Interviewer: The target is a polyhydroxyalkanoic acid system protein from Sphingomonadales. Its sequence is: MATPTVIDIPHTLGRDEAIRRMERGVGKLASHIPGGAATVTHSWPSAERLALTVATMGVEVPCTVDAEDNRLRVTLHLPGMVSLMSGPIAAIVEKQGERLMLDDKADRTI

The starting binder is a nanobody, numbered sequentially rather than by an antibody scheme: QVQLQESGGGLVQPGGSLRLSCAASGFTSDDYITYWVRQAPEKGLEWVSTIDWTGDRTYYKDSVKGRFTVSRDNAKNTLYLQMNSLKPEDAAQYYCAKVDIDEGLLRLLFGDLGYRGQGTQVTVSS

Backbone model:
């Protein structure tokens, strides 16, 4: 019924460095959520695949991020009516992913 | 403080064109996603098109791709939606909206559009 939202984020880092940045990025997701309004749980089903769930106020959004040599592939499973806003959600995810892959220096101390 | 005002709606025949404008005030331009949504009678809100504030990336709902073009003029702090080849199913109240990148994911997951204007009506009639 709901089609997953797929976002491809290009990079030039190679898969192993992309994985390292994903590991750092997942730790920062919880710290950027104001007032603990949401929880993020994660696991690594494989070396190159990060599985996330963002849960807030009765809404759960499962997500996978697959690291490849020249891109990250983010797959979001937006529930119900949230999927109607998939465009702006995808734009935010892409912009945040680019920051993670391109501007590592700004976030090192956080 | 932060205000968005849509304009440019009207009555047009199928196949016609309209250009919507969204004037913004009270914003700095950094780190926002701006977008157009629409609502037809008895329907929910439907995302149409998105542009980041720098203007480098545009996104479209599949049904409008190739017919609609989103753009902006940073000197005028104005967002545009050029709508060509209009169809009856495009008739709706059109709203522009903005949401910041840092907190916007949670806002959108809650159904919060961020900042939004009052809308402008597009009517497509034979």

What is the site like?

Designer: It is largely helical, with a hydrophobic stretch beside nonpolar strand residues and a charged patch farther along. All structures and binding effects here are computed predictions, not laboratory measurements.

Interviewer: What happens with the binder mutations D31A in CDR1 and L105R in CDR3?

Designer: The pair is predicted to be neutral. Alanine gives up the salt bridge to target R99, while arginine trades leucine's packing on target I89 for a glancing contact with I92. The pose also shifts, complicating interpretation. The start remains the reference, our best design so far.

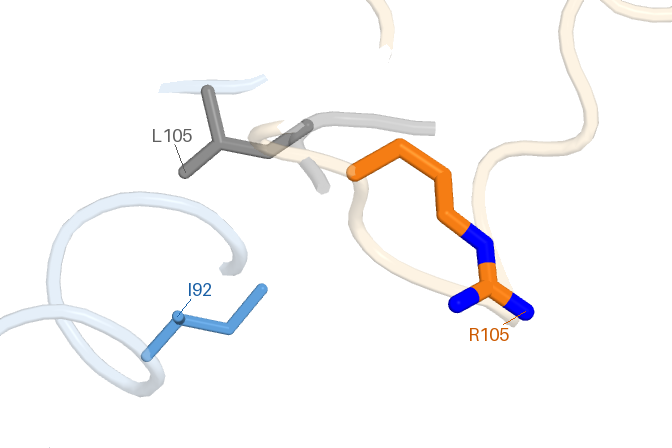
L105R near target I92, with the old binder laid onto the new pose, the old side chain gray, the new orange and the target's residues blue. Here and below, any dashes link polar atoms that lie close in one sampled model; the text counts only contacts that most of the models share.

Interviewer: And I101H with L109W, both in CDR3?

Designer: They are expected to hurt, so neither is kept. In the reference, I101 lies against target K95 and Q96, and L109 against target V54, V61 and V82. The variant cannot be placed reliably. Bulkier rings may fit poorly, but either mutation could be responsible.

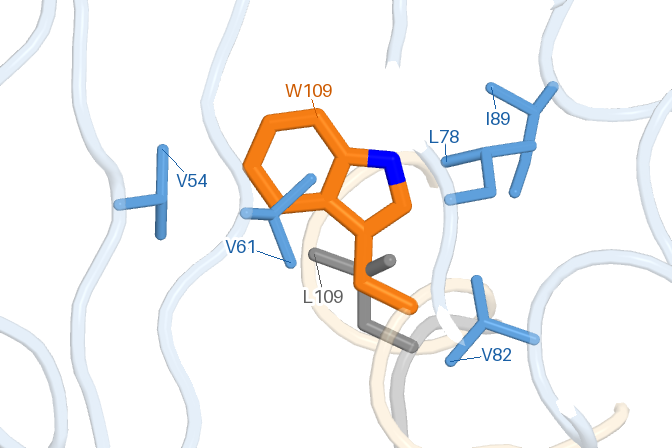
L109W among target V54, V61, L78, V82 and I89.

Interviewer: What about D31W with I101Q?

Designer: This variant is predicted to bind more weakly, and is dropped. Its pose is uncertain, but it removes the charge that pairs with target R99 and puts a polar amide where isoleucine rests on target K95 and Q96.

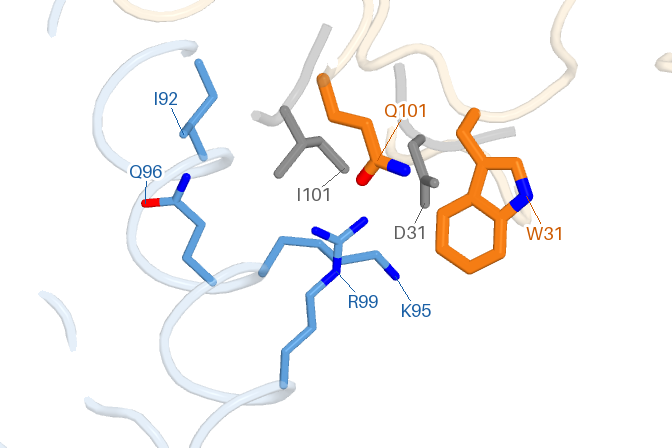
I101Q and D31W, laid onto the earlier design's pose, near target I92, K95, Q96 and R99.

Interviewer: How do D31N and I33V fare in CDR1?

Designer: Predicted binding is about the same, so the reference stands. Asparagine replaces the salt bridge to target R99 with a hydrogen bond. Valine keeps isoleucine's contacts with target A91 and I92 and adds P88. Both seem to preserve the local chemistry.

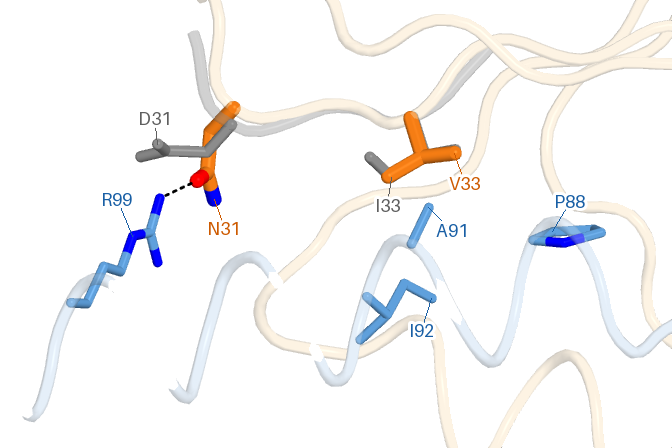
I33V and D31N with target P88, A91, I92 and R99.

Interviewer: What does I101D do alone?

Designer: It is predicted to be deleterious, and I101 stays. Isoleucine provides packing plus a backbone hydrogen bond to target Q96, whereas aspartate yields no dependable pose. Together with the histidine and glutamine variants, this suggests a preference for nonpolar contact with the carbon chains of target K95 and Q96.

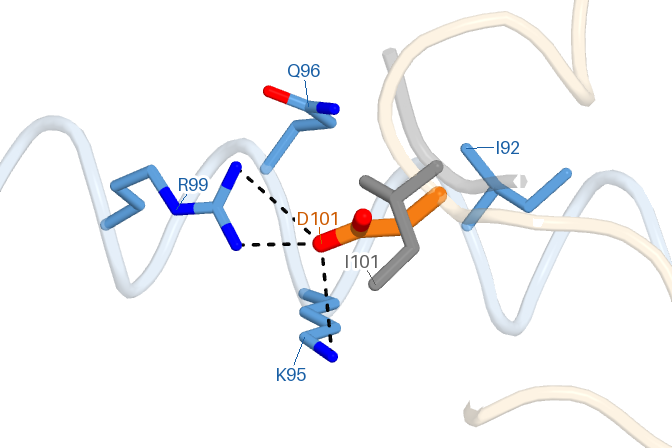
I101D beside target I92, K95, Q96 and R99.

Interviewer: Suppose D31N comes with F110S in CDR3?

Designer: That is expected to be a stronger binder, and becomes the reference. N31 again hydrogen-bonds to target R99. Serine only grazes target T56, where phenylalanine packs, and binder L106 loses contact with target I33. These contacts do not explain the gain, and the step isolates neither mutation.

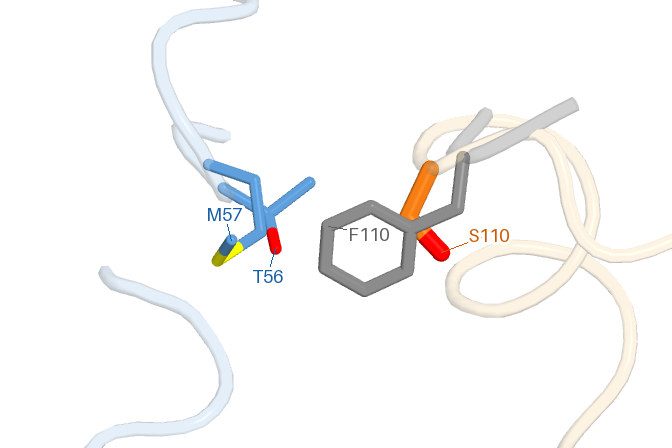
F110S beside target T56 and M57.

Interviewer: What about Y35R in CDR1 with D52Y in CDR2?

Designer: That design is far less likely to bind, by the model, and is discarded. In the reference, Y35 covers target M85 and P88, while D52 forms a salt bridge with target K95. No reliable pose emerges. Adding charge to a hydrophobic contact and removing it from an ion pair could both be costly.

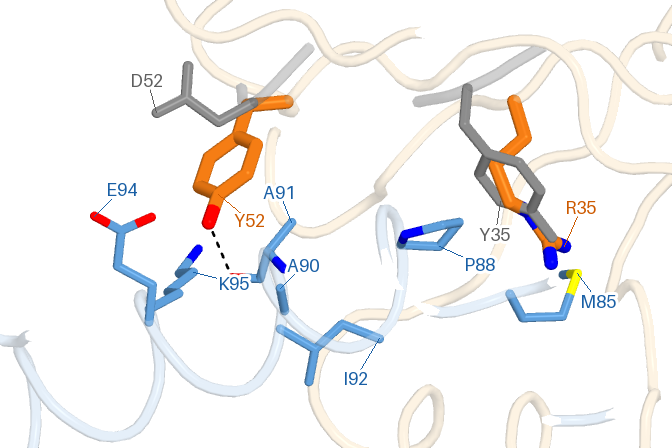
D52Y and Y35R with target residues including M85, P88, E94 and K95.

Interviewer: And L109Y?

Designer: It is predicted to be neutral, so it is not adopted. Leucine here contacts target T56 and V61; tyrosine reaches target V54, V61 and I89, while binder L105 gains target I92 and V93. The broader packing brings no clear advantage in this step.

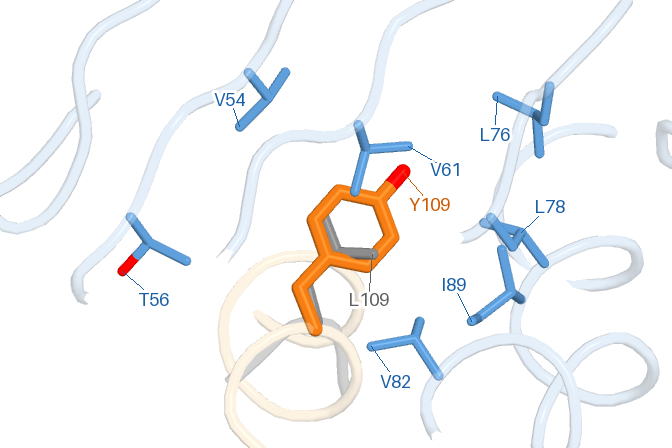
L109Y among target residues including V54, T56, V61 and I89.

Interviewer: How about W53D and Y59I, both in CDR2?

Designer: Together they are expected to help, giving a new reference. W53 has no consistent partner, but aspartate forms salt bridges with target K95 and R99, while binder D102 loses its bridge to that arginine. I59 retains packing on target A91 without tyrosine's hydrogen bond to E94. An acid plausibly suits this basic patch, though either mutation may contribute.

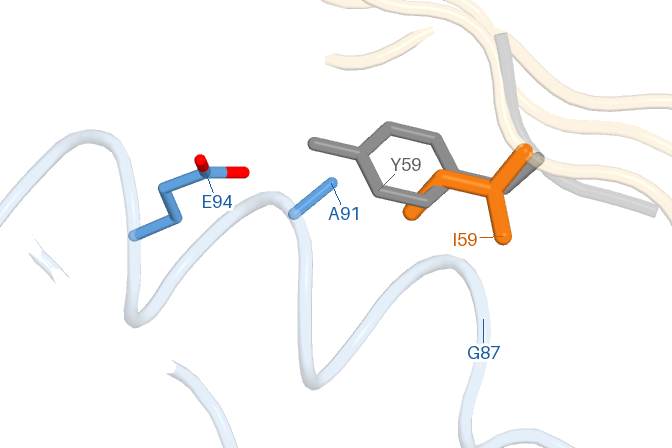
Y59I near target G87, A91 and E94.

Interviewer: What does L109Y do on this reference?

Designer: Now the design is predicted to bind more tightly, and the mutation carries forward. Tyrosine keeps leucine's contacts with target V54 and V61 and adds I89. Binder L105 also gains target I89, I92 and V93. The ring may help CDR3 settle between strands and helix, but its earlier neutral result suggests the benefit depends on the rest of the binder.

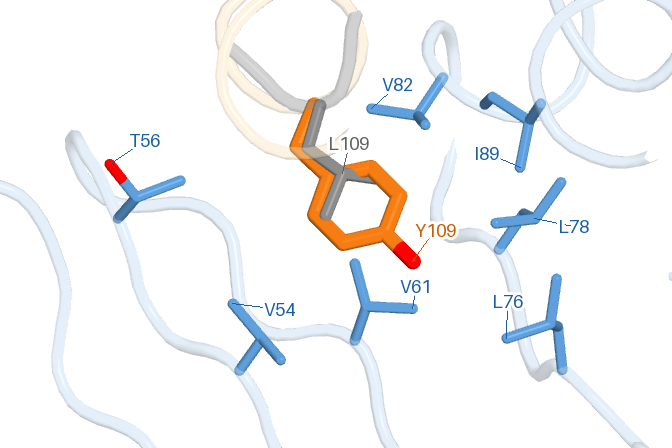
L109Y with target residues including V54, V61, V82 and I89.

Interviewer: What follows from D53P?

Designer: A weaker binder is expected, so D53 stays. Proline merely brushes target K95 and cannot form aspartate's salt bridges. Binder L106 also loses target A38. Gains elsewhere, including binder D102's restored bridge to target R99, apparently do not compensate.

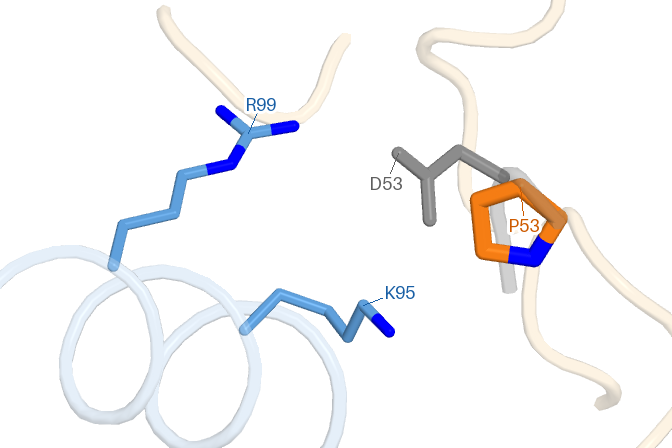
D53P beside target K95 and R99.

Interviewer: And D53P combined with S110T?

Designer: The combination is predicted to be strongly deleterious, and is set aside. It removes the acid facing target K95 and R99 and adds a branched side chain where serine meets target M57. Threonine seems to compound proline's cost, but without a trustworthy pose the reason is unclear.

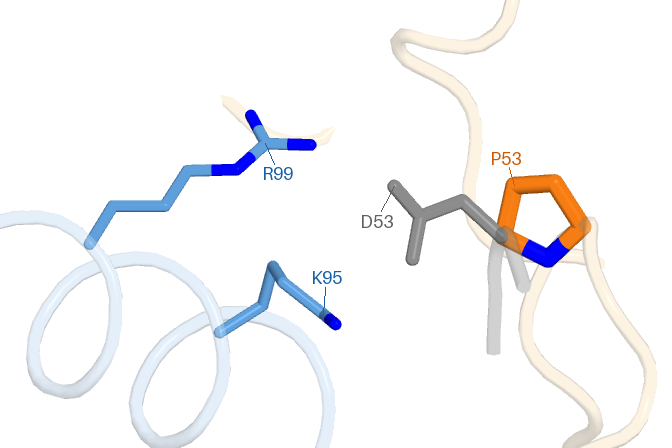
D53P, laid onto the earlier design's pose, near target K95 and R99.

Interviewer: What about T50I in CDR2 with S110R?

Designer: The step is predicted to be neutral, leaving the reference unchanged. Isoleucine packs against target G87, P88 and A91, which threonine only skims, and arginine keeps serine's contact with target M57. Binder D53 loses its salt bridges, while binder D102 regains target R99. The gains and losses may cancel.

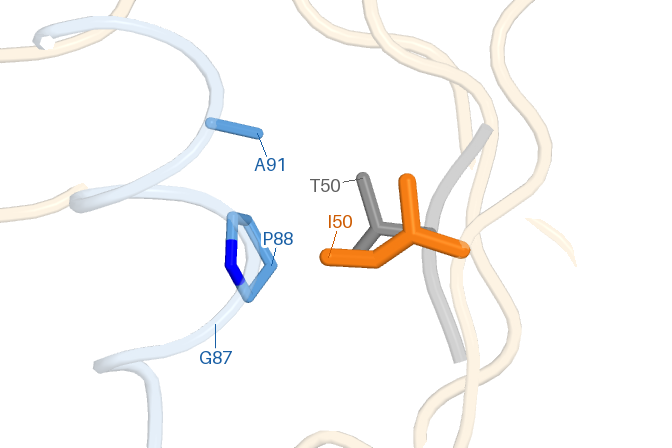
T50I with target G87, P88 and A91.

Interviewer: How does D102H in CDR3 fare?

Designer: It is expected to hurt, so aspartate remains. Either side chain makes only marginal contact with target Q96 and R99. However, binder I101 loses its packing on target R99, and binder S110 on target M57, which suggests an indirect effect through the loop's shape.

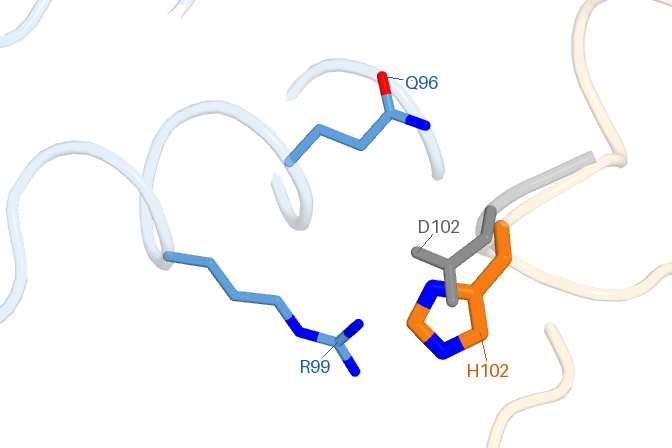
D102H near target Q96 and R99.

Interviewer: And I59L?

Designer: No real change in binding is predicted, and the reference holds. Leucine keeps isoleucine's contact with target A91 and adds G87, while binder R57 loses its salt bridge to target E98. These similarly sized hydrophobic side chains appear interchangeable here.

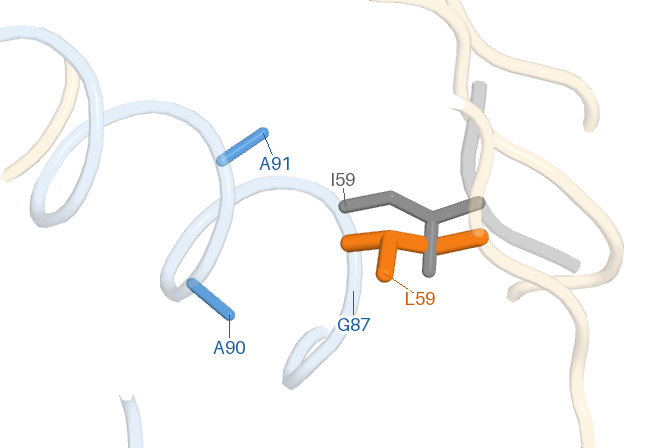
I59L beside target G87, A90 and A91.

Interviewer: What about I59S with V99I in CDR3?

Designer: The pair is predicted to be beneficial, and this design becomes the reference. Serine gives up packing on target A91 and has no steady partner. Binder I99, like the valine it replaces, hardly reaches target I92. The contacts leave the gain unexplained, and neither mutation can be credited alone.

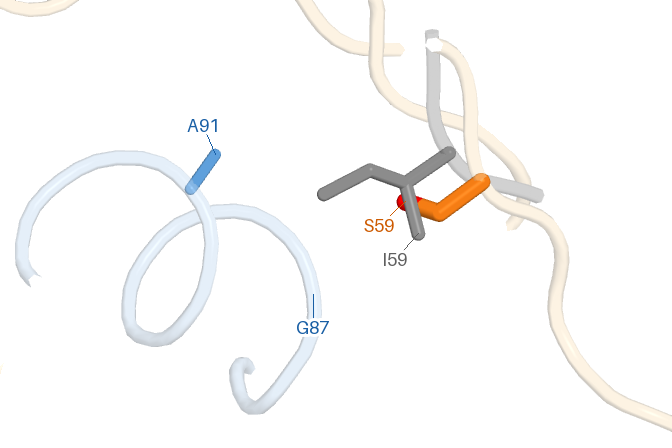
I59S near target G87 and A91.

Interviewer: Which design comes out best overall?

Designer: That last reference, which is far more likely to bind than the start, by the model. It carries D31N, W53D, Y59S, V99I, L109Y and F110S: QVQLQESGGGLVQPGGSLRLSCAASGFTSDNYITYWVRQAPEKGLEWVSTIDDTGDRTSYKDSVKGRFTVSRDNAKNTLYLQMNSLKPEDAAQYYCAKIDIDEGLLRLYSGDLGYRGQGTQVTVSS

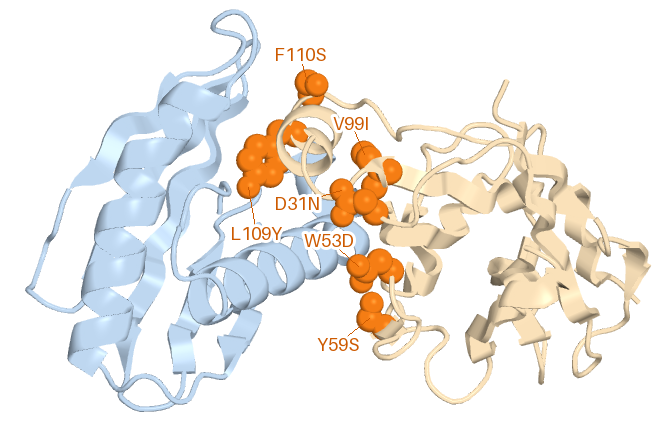
The final complex, target pale blue and binder pale orange, with side chains that differ from the start as orange spheres.

Interviewer: So what does this target want from a binder?

Designer: The predictions favor hydrophobic coverage bordered by matching charges. Binder I33, Y35, V37, W47, L105, L108 and L113 cover the target's helical surface from M85 to V93. Binder Y109 spans target I89 and strand residues V54 and V61, and binder L106 meets target I33 and A38.

At the charged patch, they favor acids at binder positions 52 and 53 facing target K95, a hydrogen-bonding partner at 31 for target R99, and arginine at 57 for target E94 and E98. Binder 101 does best as nonpolar isoleucine and 102 as aspartate, while serine suffices at 59 and 110.

They argue against polar replacements at binder 101, proline at 53, histidine at 102, and Y35R combined with D52Y.